# Side-chain edits in a minibinder against a fungal GST N-terminal domain-containing protein

The binder covers a largely nonpolar surface, built from helices and loops and bordered by short strands, on a GST N-terminal domain-containing protein from Agaricomycetes. It is a 63-residue minibinder with three helices.

Target sequence: MSSHYSSSRSAPPMITLFDVPRNTAHSWAPNIWRIRFILNYKRLRYRTQWVEFQDVNATLYKMNAPPTGQSADGQPIYTLPVLVDPTRDPRRPTILSNPNIIAEYLESAYPARPVFPEGSRALQTLFVHYVQEVFSKPLLPIMIPMSYQQLPPAMQSHFPGGAALSGPQKEHAWRAVKEQFDFLAAILDKNTGDGDGDGVLAMGHELTYADFALCAVLIWIERIAPHDGWSRIRTWNSGRWHRLYERCRDYMDEF

Starting binder: MRRITKESLFFILRFVYVIFGIDGALYRRLRRLIRSVGESEAERLYFFFLRIIVNDSDRRRRR

Backbone model:
């Protein structure tokens, strides 16, 4: 007797990373790239499930993803990334949200090629918090309107293109961004002492979650603002940001 | 050029929350603020937030 048709024809279970599309089907969102870097670095098999922004809540609700908040009327609210890992128990797949929670899960479940060297979790967690809440802040007025433009044309009527910064105000915002890059470069230069590496990597000699979180911001700029943003940044601080990008290049696959 | 409306503010706020993961309590406070202002204030509120974000980064350098 033939096997059950639907079960025997399903794709093999593998890790699924939920992401938002862009017109060219390339990933751009920094919180999602943090996880994609880990998956690639650990050489884990995974696939990307593309979800249109307008469908995120309905999709994640149906699959019982953990919500990250509640609306005023108590309805669940969801954020990306979401990761589904059925490979450890297909009957009870692991479903996680929040990039830091997902990163720690991947390290615990798949300890080979670690991204949290012994003793580094607390400092890396603090560094990643700084990257998200302080370092990236002046990017928001520039990058968020441009990121919104990646959504389908139907969504563009909700947020007019004139909302982006222009002229002197945009140049002021890029100067504020450069101040953050200059400050972080001076901190990372502490690693240029004897035996501490060339100052590119946060831990000195090896790629870690901190580097992937920082490089995820660089990819965001490169993919969304290649001419306005990335062309500026890759020349800043003696080209160190381009060197970080190149150190991460082997881990930029989008499966 | 089309003006920024309260609808625009709600959509961009939701976009920021879902994709970039701002704090849930902050998200709810900003949503309440947007709800509480008149439609004629929406564009001014948007540009006010842009200026605060940029100027706050500069203040750290000056202090």
């Amino acid at each position: 007797m033939s096997s059950h048709y639907s079960s025997s024809r399903s794709a093999p279970p593998m890790i699924t990373l939920f992401d938002v599309p862009r017109n060219t089907a390339h990933s751009w969102a920094p919180n999602i790239w943090r996880i994609r870097f880990i998956l690639n670095y650990k050489r884990l098999r995974y696939r990307t499930q593309w979800v249109e922004f307008q469908d995120v809540n309905a999709t994640l609700y149906k699959m019982n993803a953990p919500p990250t908040g509640q609306s005023a009327d108590g309805q669940p609210i969801y954020t990306l990334p979401v990761l589904v890992d059925p490979t450890r128990d297909p009957r009870r797949p692991t479903i996680l949200s929040n990039p830091n929670i997902i990163a720690e899960y991947l390290e615990s479940a798949y300890p080979a090629r670690p991204v949290f060297p012994e003793g580094s979790r607390a400092l890396q967690t603090l560094f990643v918090h700084y990257v998200q809440e302080v370092f990236s802040k002046p990017l928001l007025p520039i990058m968020i309107p441009m990121s919104y433009q990646q959504l389908p044309p139907a969504m563009q009527s909700h947020f007019p293109g004139g909302a982006a910064l222009s002229g002197p105000q945009k140049e002021h915002a890029w100067r504020a961004v450069k101040e953050q890059f200059d400050f972080l470069a001076a901190i990372l230069d502490k690693n240029t002492g004897d035996g501490d590496g060339d100052g590119v990597l946060a831990m000195g000699h090896e790629l870690t979650y901190a580097d992937f979180a920082l490089c995820a911001v660089l990819i965001w700029i490169e993919r969304i603002a290649p001419h306005d943003g990335w062309s500026r940044i890759r020349t800043w601080n003696s080209g160190r940001w381009h060197r970080l990008y190149e150190r991460c290049r082997d881990y930029m696959d989008e499966f | 050029m089309r003006r920024i409306t309260k609808e625009s503010l709600f959509f961009i706020l939701r976009f920021v929350y879902v994709i970039f993961g701002i704090d849930g309590a902050l998200y709810r406070r900003l949503r309440r603020l947007i709800r509480s202002v008149g439609e004629s204030e929406a564009e001014r509120l948007y540009f006010f937030f842009l200026r605060i974000i940029v100027n706050d980064s500069d203040r750290r350098r000056r202090r």

All structures and binding outcomes here are in silico predictions, not measurements. Each mutant is made from and compared with the parent, the best design up to that point. Edits always refer to the binder.

## Mutant 1

The binder bearing p.Arg3Asp, p.Tyr17Phe, p.Tyr46Asn and p.Arg61Glu is predicted to underperform the parent. In helix 1, Phe17 still rests on target Ile77 and Thr79 but, lacking a hydroxyl, loses the hydrogen bonds to Thr68. In helix 3, the shorter Asn46 gives up packing and hydrogen bonding with target Ala163. Either loss could contribute; the other edits lie in loops with little target contact.

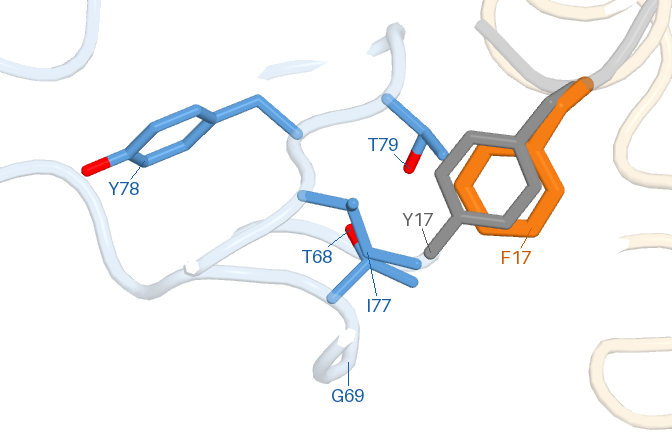
Close-up of p.Tyr17Phe near target Thr68, Ile77 and Thr79, with the old side chain gray, the new one orange and target residues blue. Here and below, any dashes link polar atoms that lie close in one sampled model; a bond that most other predictions lack is treated as absent in the text.

## Mutant 2

The binder is altered by p.Arg14Leu, p.Ile19Leu and p.Phe20Pro. Its predicted grip is greatly loosened, and no reliable bound structure emerges. The parent's Phe20 ends helix 1 against target Trp28 and Trp220, with backbone hydrogen bonds to Asn31 and Gln132. Proline removes the aromatic ring and the backbone NH, a plausible cause, although both other edits affect residues touching target Phe53.

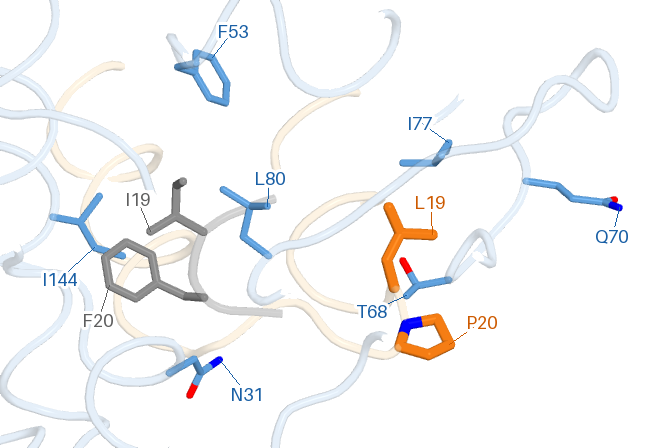
p.Phe20Pro and p.Ile19Leu, overlaid on the parent's pose, with target Asn31, Phe53 and Ile144.

## Mutant 3

Swap in p.Arg28Thr, p.Val54Leu, p.Asp58Thr and p.Arg61Asn, and predicted binding ends up much like the parent's. Leu54 keeps target Pro141 and Ala173 while trading His172 for Pro138. Thr28 only grazes the target, as arginine did. In the binder's tail, Thr58 brushes target His172 and Asn61 meets Glu179, with no evident gain.

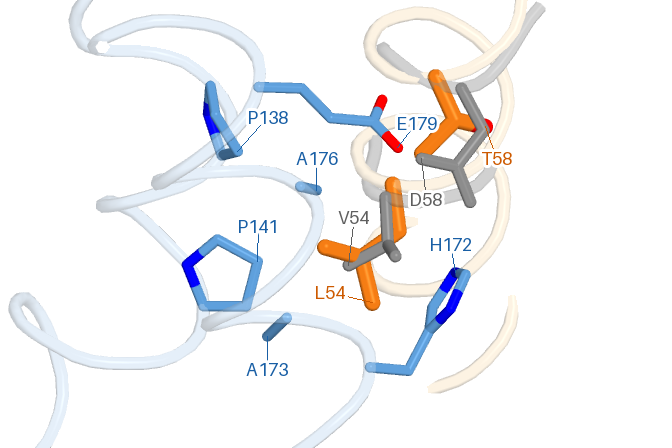
p.Val54Leu and p.Asp58Thr near target Pro138, Pro141, His172 and Ala173.

## Mutant 4

When introduced together, p.Val18Leu, p.Arg31Met, p.Arg51Phe and p.Ser57Ala severely impair predicted binding. Leu18 still touches target Phe53, but it presses on Leu80 where valine formed a backbone-to-backbone hydrogen bond. The longer side chain may hold the main chains apart. Met31 also loses target Ser71, while positions 51 and 57 give up only marginal contacts.

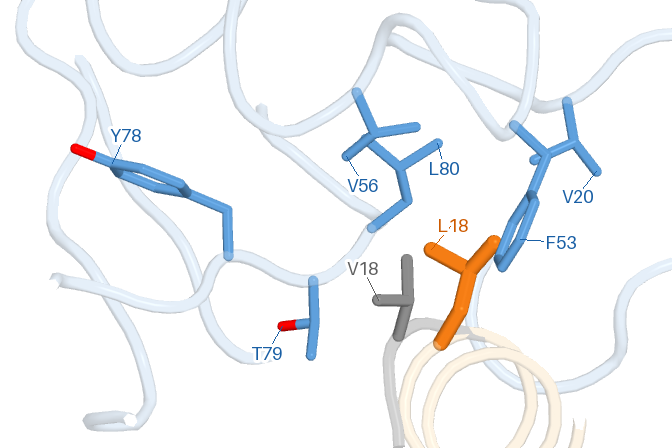
p.Val18Leu among target Phe53, Thr79 and Leu80.

## Mutant 5

Provided p.Phe15Leu, p.Val54Ile and p.Arg60Asn are present, the binder's hold is expected to loosen. The parent's Phe15 fills a pocket of target Trp28, Phe53, Ile144, Ser147, Tyr148 and Leu151, whereas leucine reaches only Phe53 and Tyr148. Ile54 keeps valine's contacts and position 60 stays off the target, so an underfilled pocket is the likeliest explanation.

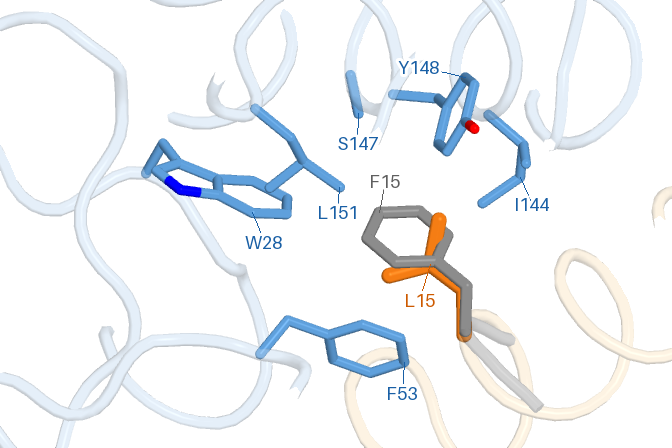
p.Phe15Leu with target Trp28, Phe53, Ile144 and Tyr148.

## Mutant 6

The binder bearing p.Phe11Arg, p.Phe20Tyr, p.Gly24Leu and p.Asp58Asn is predicted to outperform the parent. Tyr20 keeps the backbone hydrogen bonds and packing on target Trp220, shifts from Trp28, Pro30 and Ile144 toward Leu140, and adds hydrogen bonds to Ser136 and the Gln132 backbone. A hydroxyl plausibly suits this partly polar pocket. Leu24 in helix 2 newly touches target Gly69, Arg11 keeps His158 but loses Met155, and Asn58 stays clear. No edit can be credited alone, and all pass into the new parent.

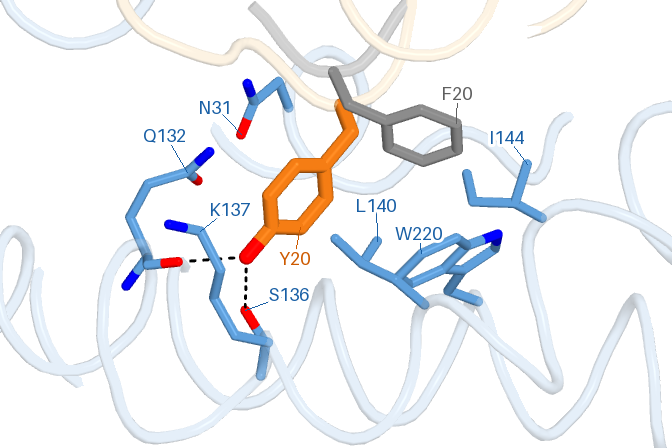
p.Phe20Tyr with target Gln132, Ser136, Leu140 and Trp220.

## Mutant 7

The binder is altered by p.Glu7Ala, p.Leu13Ala, p.Val16Ala and p.Tyr46Leu, and its modelled grip is thereby loosened. Ala7 no longer reaches target His158, and Ala16 scarcely meets Ile144. Leu46 preserves packing on target Ala163, and position 13 has no lasting contact either way. Thinner packing along helix 1 may be responsible, perhaps with repulsion as binder Asp23 approaches target Glu133.

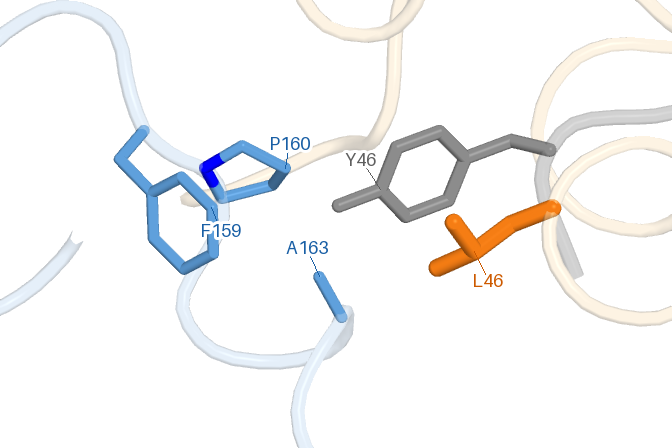
p.Tyr46Leu beside target Phe159, Pro160 and Ala163.

## Mutant 8

Swap in p.Glu7Phe, p.Phe15Tyr, p.Tyr17Phe and p.Arg61Lys, and the design ends up a far weaker predicted binder, with no dependable placement on the target. Tyr15 would bring a hydroxyl into the mostly nonpolar pocket that phenylalanine fills, while Phe17 removes the hydroxyl that bonds to target Thr68. These are plausible liabilities, but cannot be separated from the other edits.

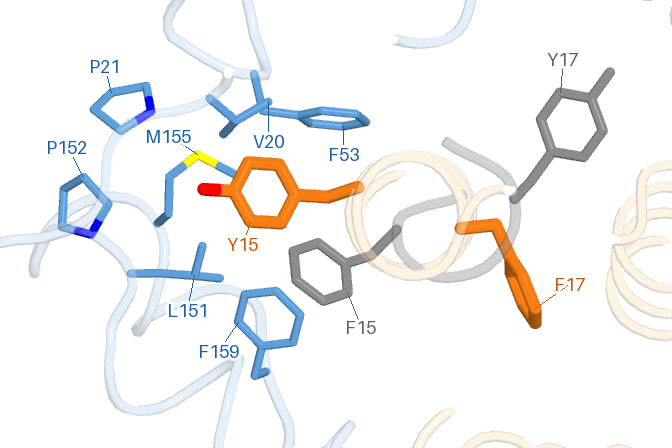
p.Phe15Tyr and p.Tyr17Phe, with target Phe53, Leu151, Met155 and Phe159.

## Mutant 9

When introduced into this binder, p.Ser8Thr, p.Phe15Ile and p.Tyr46Met sharply impair predicted binding, leaving the complex uncertain. Branched isoleucine probably cannot reproduce the flat ring of Phe15 between target Trp28 and Tyr148. The other edits could also disturb the parent's Ser8 hydrogen bond to the target His158 backbone and its Tyr46 packing on Ala163.

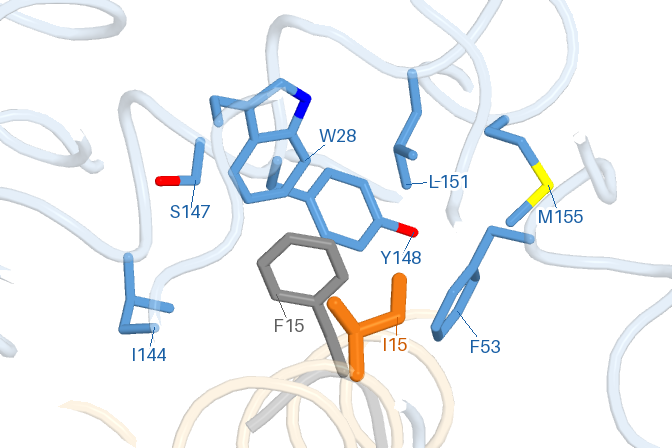
p.Phe15Ile, overlaid on the parent's pose, with target Trp28, Phe53 and Tyr148.

## Mutant 10

Provided p.Glu7Leu, p.Arg11Trp, p.Arg14Tyr and p.Val18Tyr are present, the hold is expected to loosen greatly. Trp11 and Tyr18 both touch more of the target than their predecessors, yet Tyr18 loses the backbone hydrogen bond to target Leu80, as Leu18 did. Tyr14 loses arginine's hydrogen bond to target Asn57, and Leu7 leaves His158. Added bulk may prevent helix 1 from seating closely.

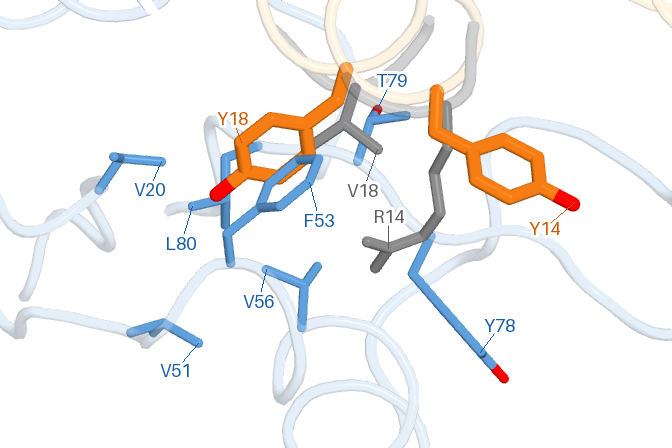
p.Val18Tyr and p.Arg14Tyr near target Val20, Phe53, Val56 and Leu80.

## Mutant 11

The binder bearing p.Ile19Tyr, p.Tyr20Phe and p.Arg60Lys is predicted to underperform the parent by a wide margin. Tyr19 retains target Val20, Trp28 and Phe53 and extends to Leu80. Phe20 loses the hydroxyl's hydrogen bonds and the backbone bond to target Asn31, and binder Gly21 releases Gln132. Lys60 stays off the target. Because Phe20 bonded to Asn31 in the starting design, crowding by Tyr19 may compound the reversion.

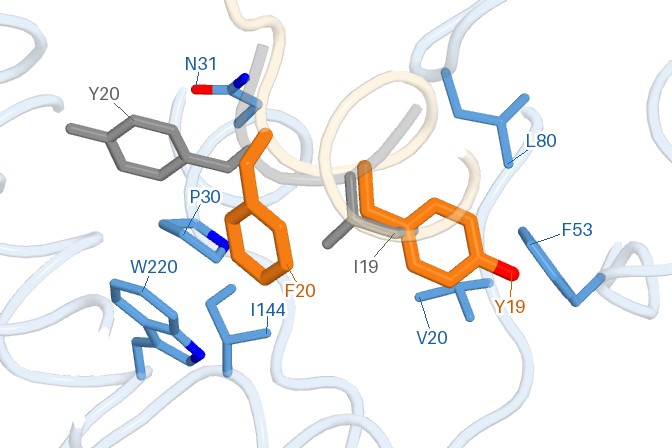
p.Tyr20Phe and p.Ile19Tyr with target Val20, Asn31, Leu80 and Trp220.

## Mutant 12

The binder is altered by p.Phe15Lys, p.Tyr46Ser and p.Phe47Trp. Its predicted grip is drastically loosened, and no trustworthy bound arrangement is found. Lysine would bury a charge in the nonpolar pocket occupied by Phe15, which is probably costly. Ser46 also removes the ring that lies on target Ala163, while the parent's Phe47 has no persistent target contact.

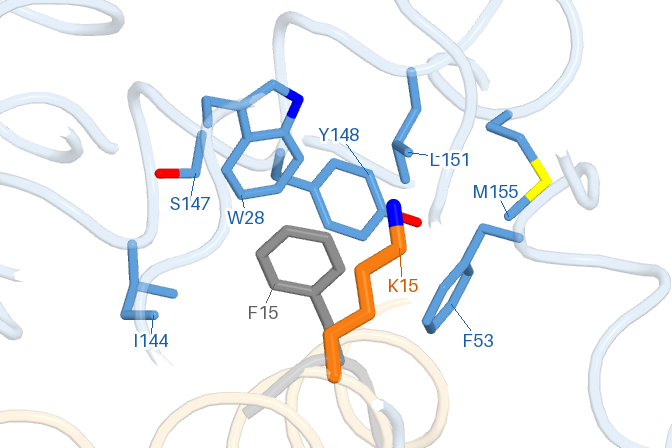
p.Phe15Lys, overlaid on the parent's pose, with target Trp28, Ile144 and Leu151.

## Mutant 13

Swap in p.Arg14His, p.Gly21Ala, p.Ile53Ala and p.Arg61Ala, and the design is predicted to bind about as well as the parent. His14 keeps target Phe53 without bonding to Asn57. Ala21 trades a backbone bond with target Gln132 for packing on Thr79, Ala53 moves from Leu140 to Pro141, and Ala61 remains peripheral. Binder Tyr20 loses its bond to target Ser136, while Tyr46 regains one to Ala163. The lost bonds appear dispensable or compensated.

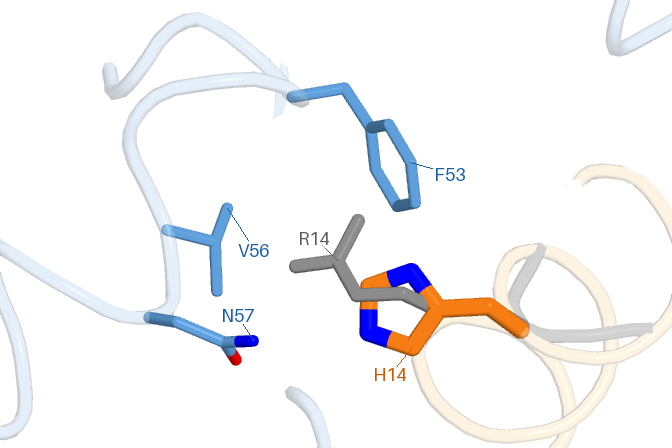
p.Arg14His beside target Phe53, Val56 and Asn57.

## Mutant 14

When introduced together, p.Ile19Trp, p.Tyr20Arg and p.Arg51Glu severely impair predicted binding, and the binder finds no well-defined position. Tryptophan is probably too large for the space Ile19 occupies against target Val20, Trp28 and Phe53. Arginine would place a charge where Tyr20 meets target Leu140 and Trp220. Position 51 makes no regular target contact in the parent.

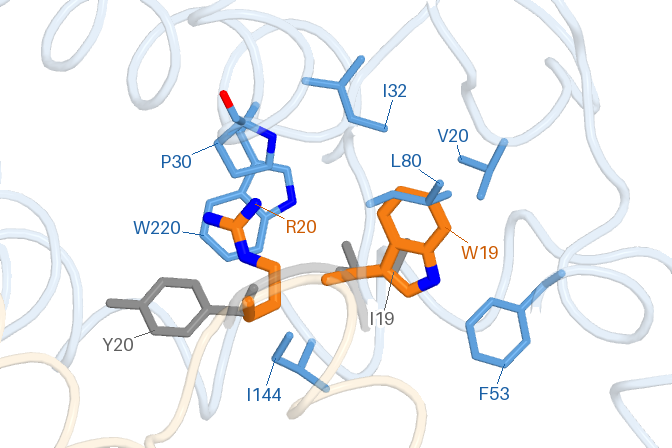
p.Tyr20Arg and p.Ile19Trp, overlaid on the parent's pose, with target Val20, Phe53 and Trp220.

## Mutant 15

Provided p.Leu50Tyr, p.Val54Gly and p.Asp56Trp are present, the hold is expected to tighten. In helix 3, Tyr50 keeps target Pro141 and Ile144 and exchanges Pro145 for Leu140. Gly54 gives up most of valine's packing, and binder Ile53 gains a backbone hydrogen bond to target Lys137. A broad ring with a smaller neighbor may let the helix settle better; Trp56 has no stable target contact. This mutant becomes the parent.

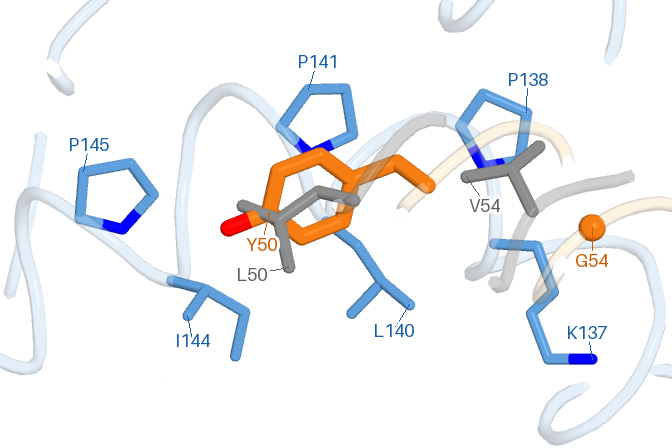
p.Leu50Tyr and p.Val54Gly along target Lys137, Leu140, Pro141 and Ile144.

## Mutant 16

The binder bearing p.Ile4Val, p.Glu41Asp and p.Tyr50Leu is predicted to underperform the parent. Leu50 touches only target Pro141, and binder Ile53 loses its bond to Lys137. The shorter Val4 leaves target Pro160 and Ala163, while position 41 stays away from the interface. The result supports a role for Tyr50, but the loss at position 4 could also explain it.

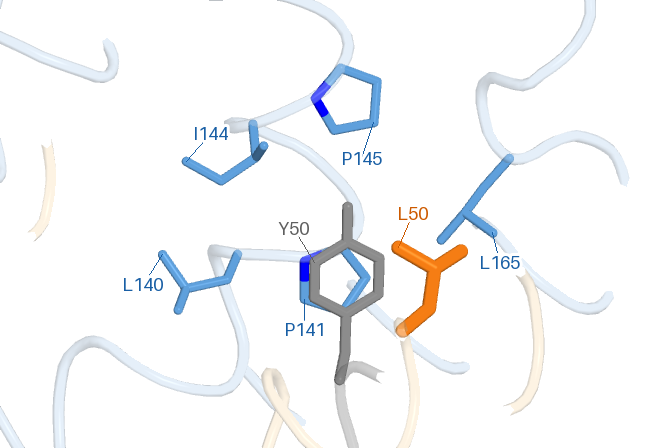
p.Tyr50Leu near target Leu140, Pro141 and Ile144.

## The best design and what the target favors

Mutant 15 is the best design, with a confidently modelled interface and far better predicted binding than the start. It carries p.Phe11Arg, p.Phe20Tyr, p.Gly24Leu, p.Leu50Tyr, p.Val54Gly, p.Asp56Trp and p.Asp58Asn.

Final binder: MRRITKESLFRILRFVYVIYGIDLALYRRLRRLIRSVGESEAERLYFFFYRIIGNWSNRRRRR

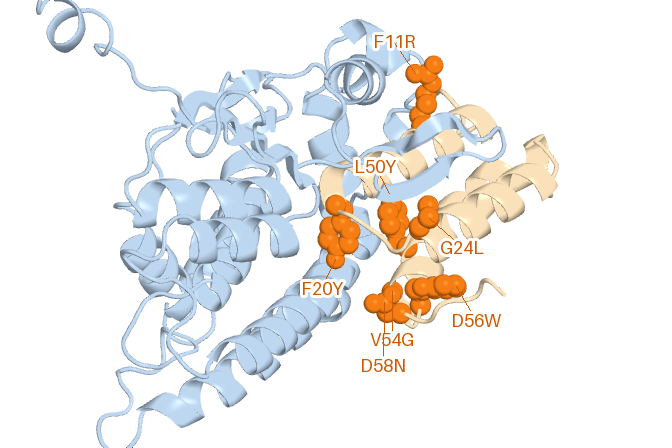
The final complex, with the target pale blue, the binder pale orange and side chains that differ from the start as orange spheres.

The predictions favor an interface carried by binder helix 1, although edits always came in groups, so individual preferences are inferred. Binder position 15 is best served by phenylalanine in the pocket around target Trp28, Phe53 and Tyr148. Compact nonpolar residues suit positions 16, 18 and 19, with Val18 allowing a backbone hydrogen bond to target Leu80. Tyrosine suits position 17, bonding to target Thr68, and position 20, combining packing on Trp220 with hydrogen bonds around Gln132.

Further support comes from binder Tyr50 over target Leu140, Pro141 and Ile144, accompanied by Gly54, and from binder Ile4 and Tyr46 near target Ala163. Binder position 14 and the tail appear more permissive. The predictions disfavor replacing Phe15, enlarging positions 18 or 19, removing either hydroxyl at 17 or 20, and placing proline or a charge at position 20.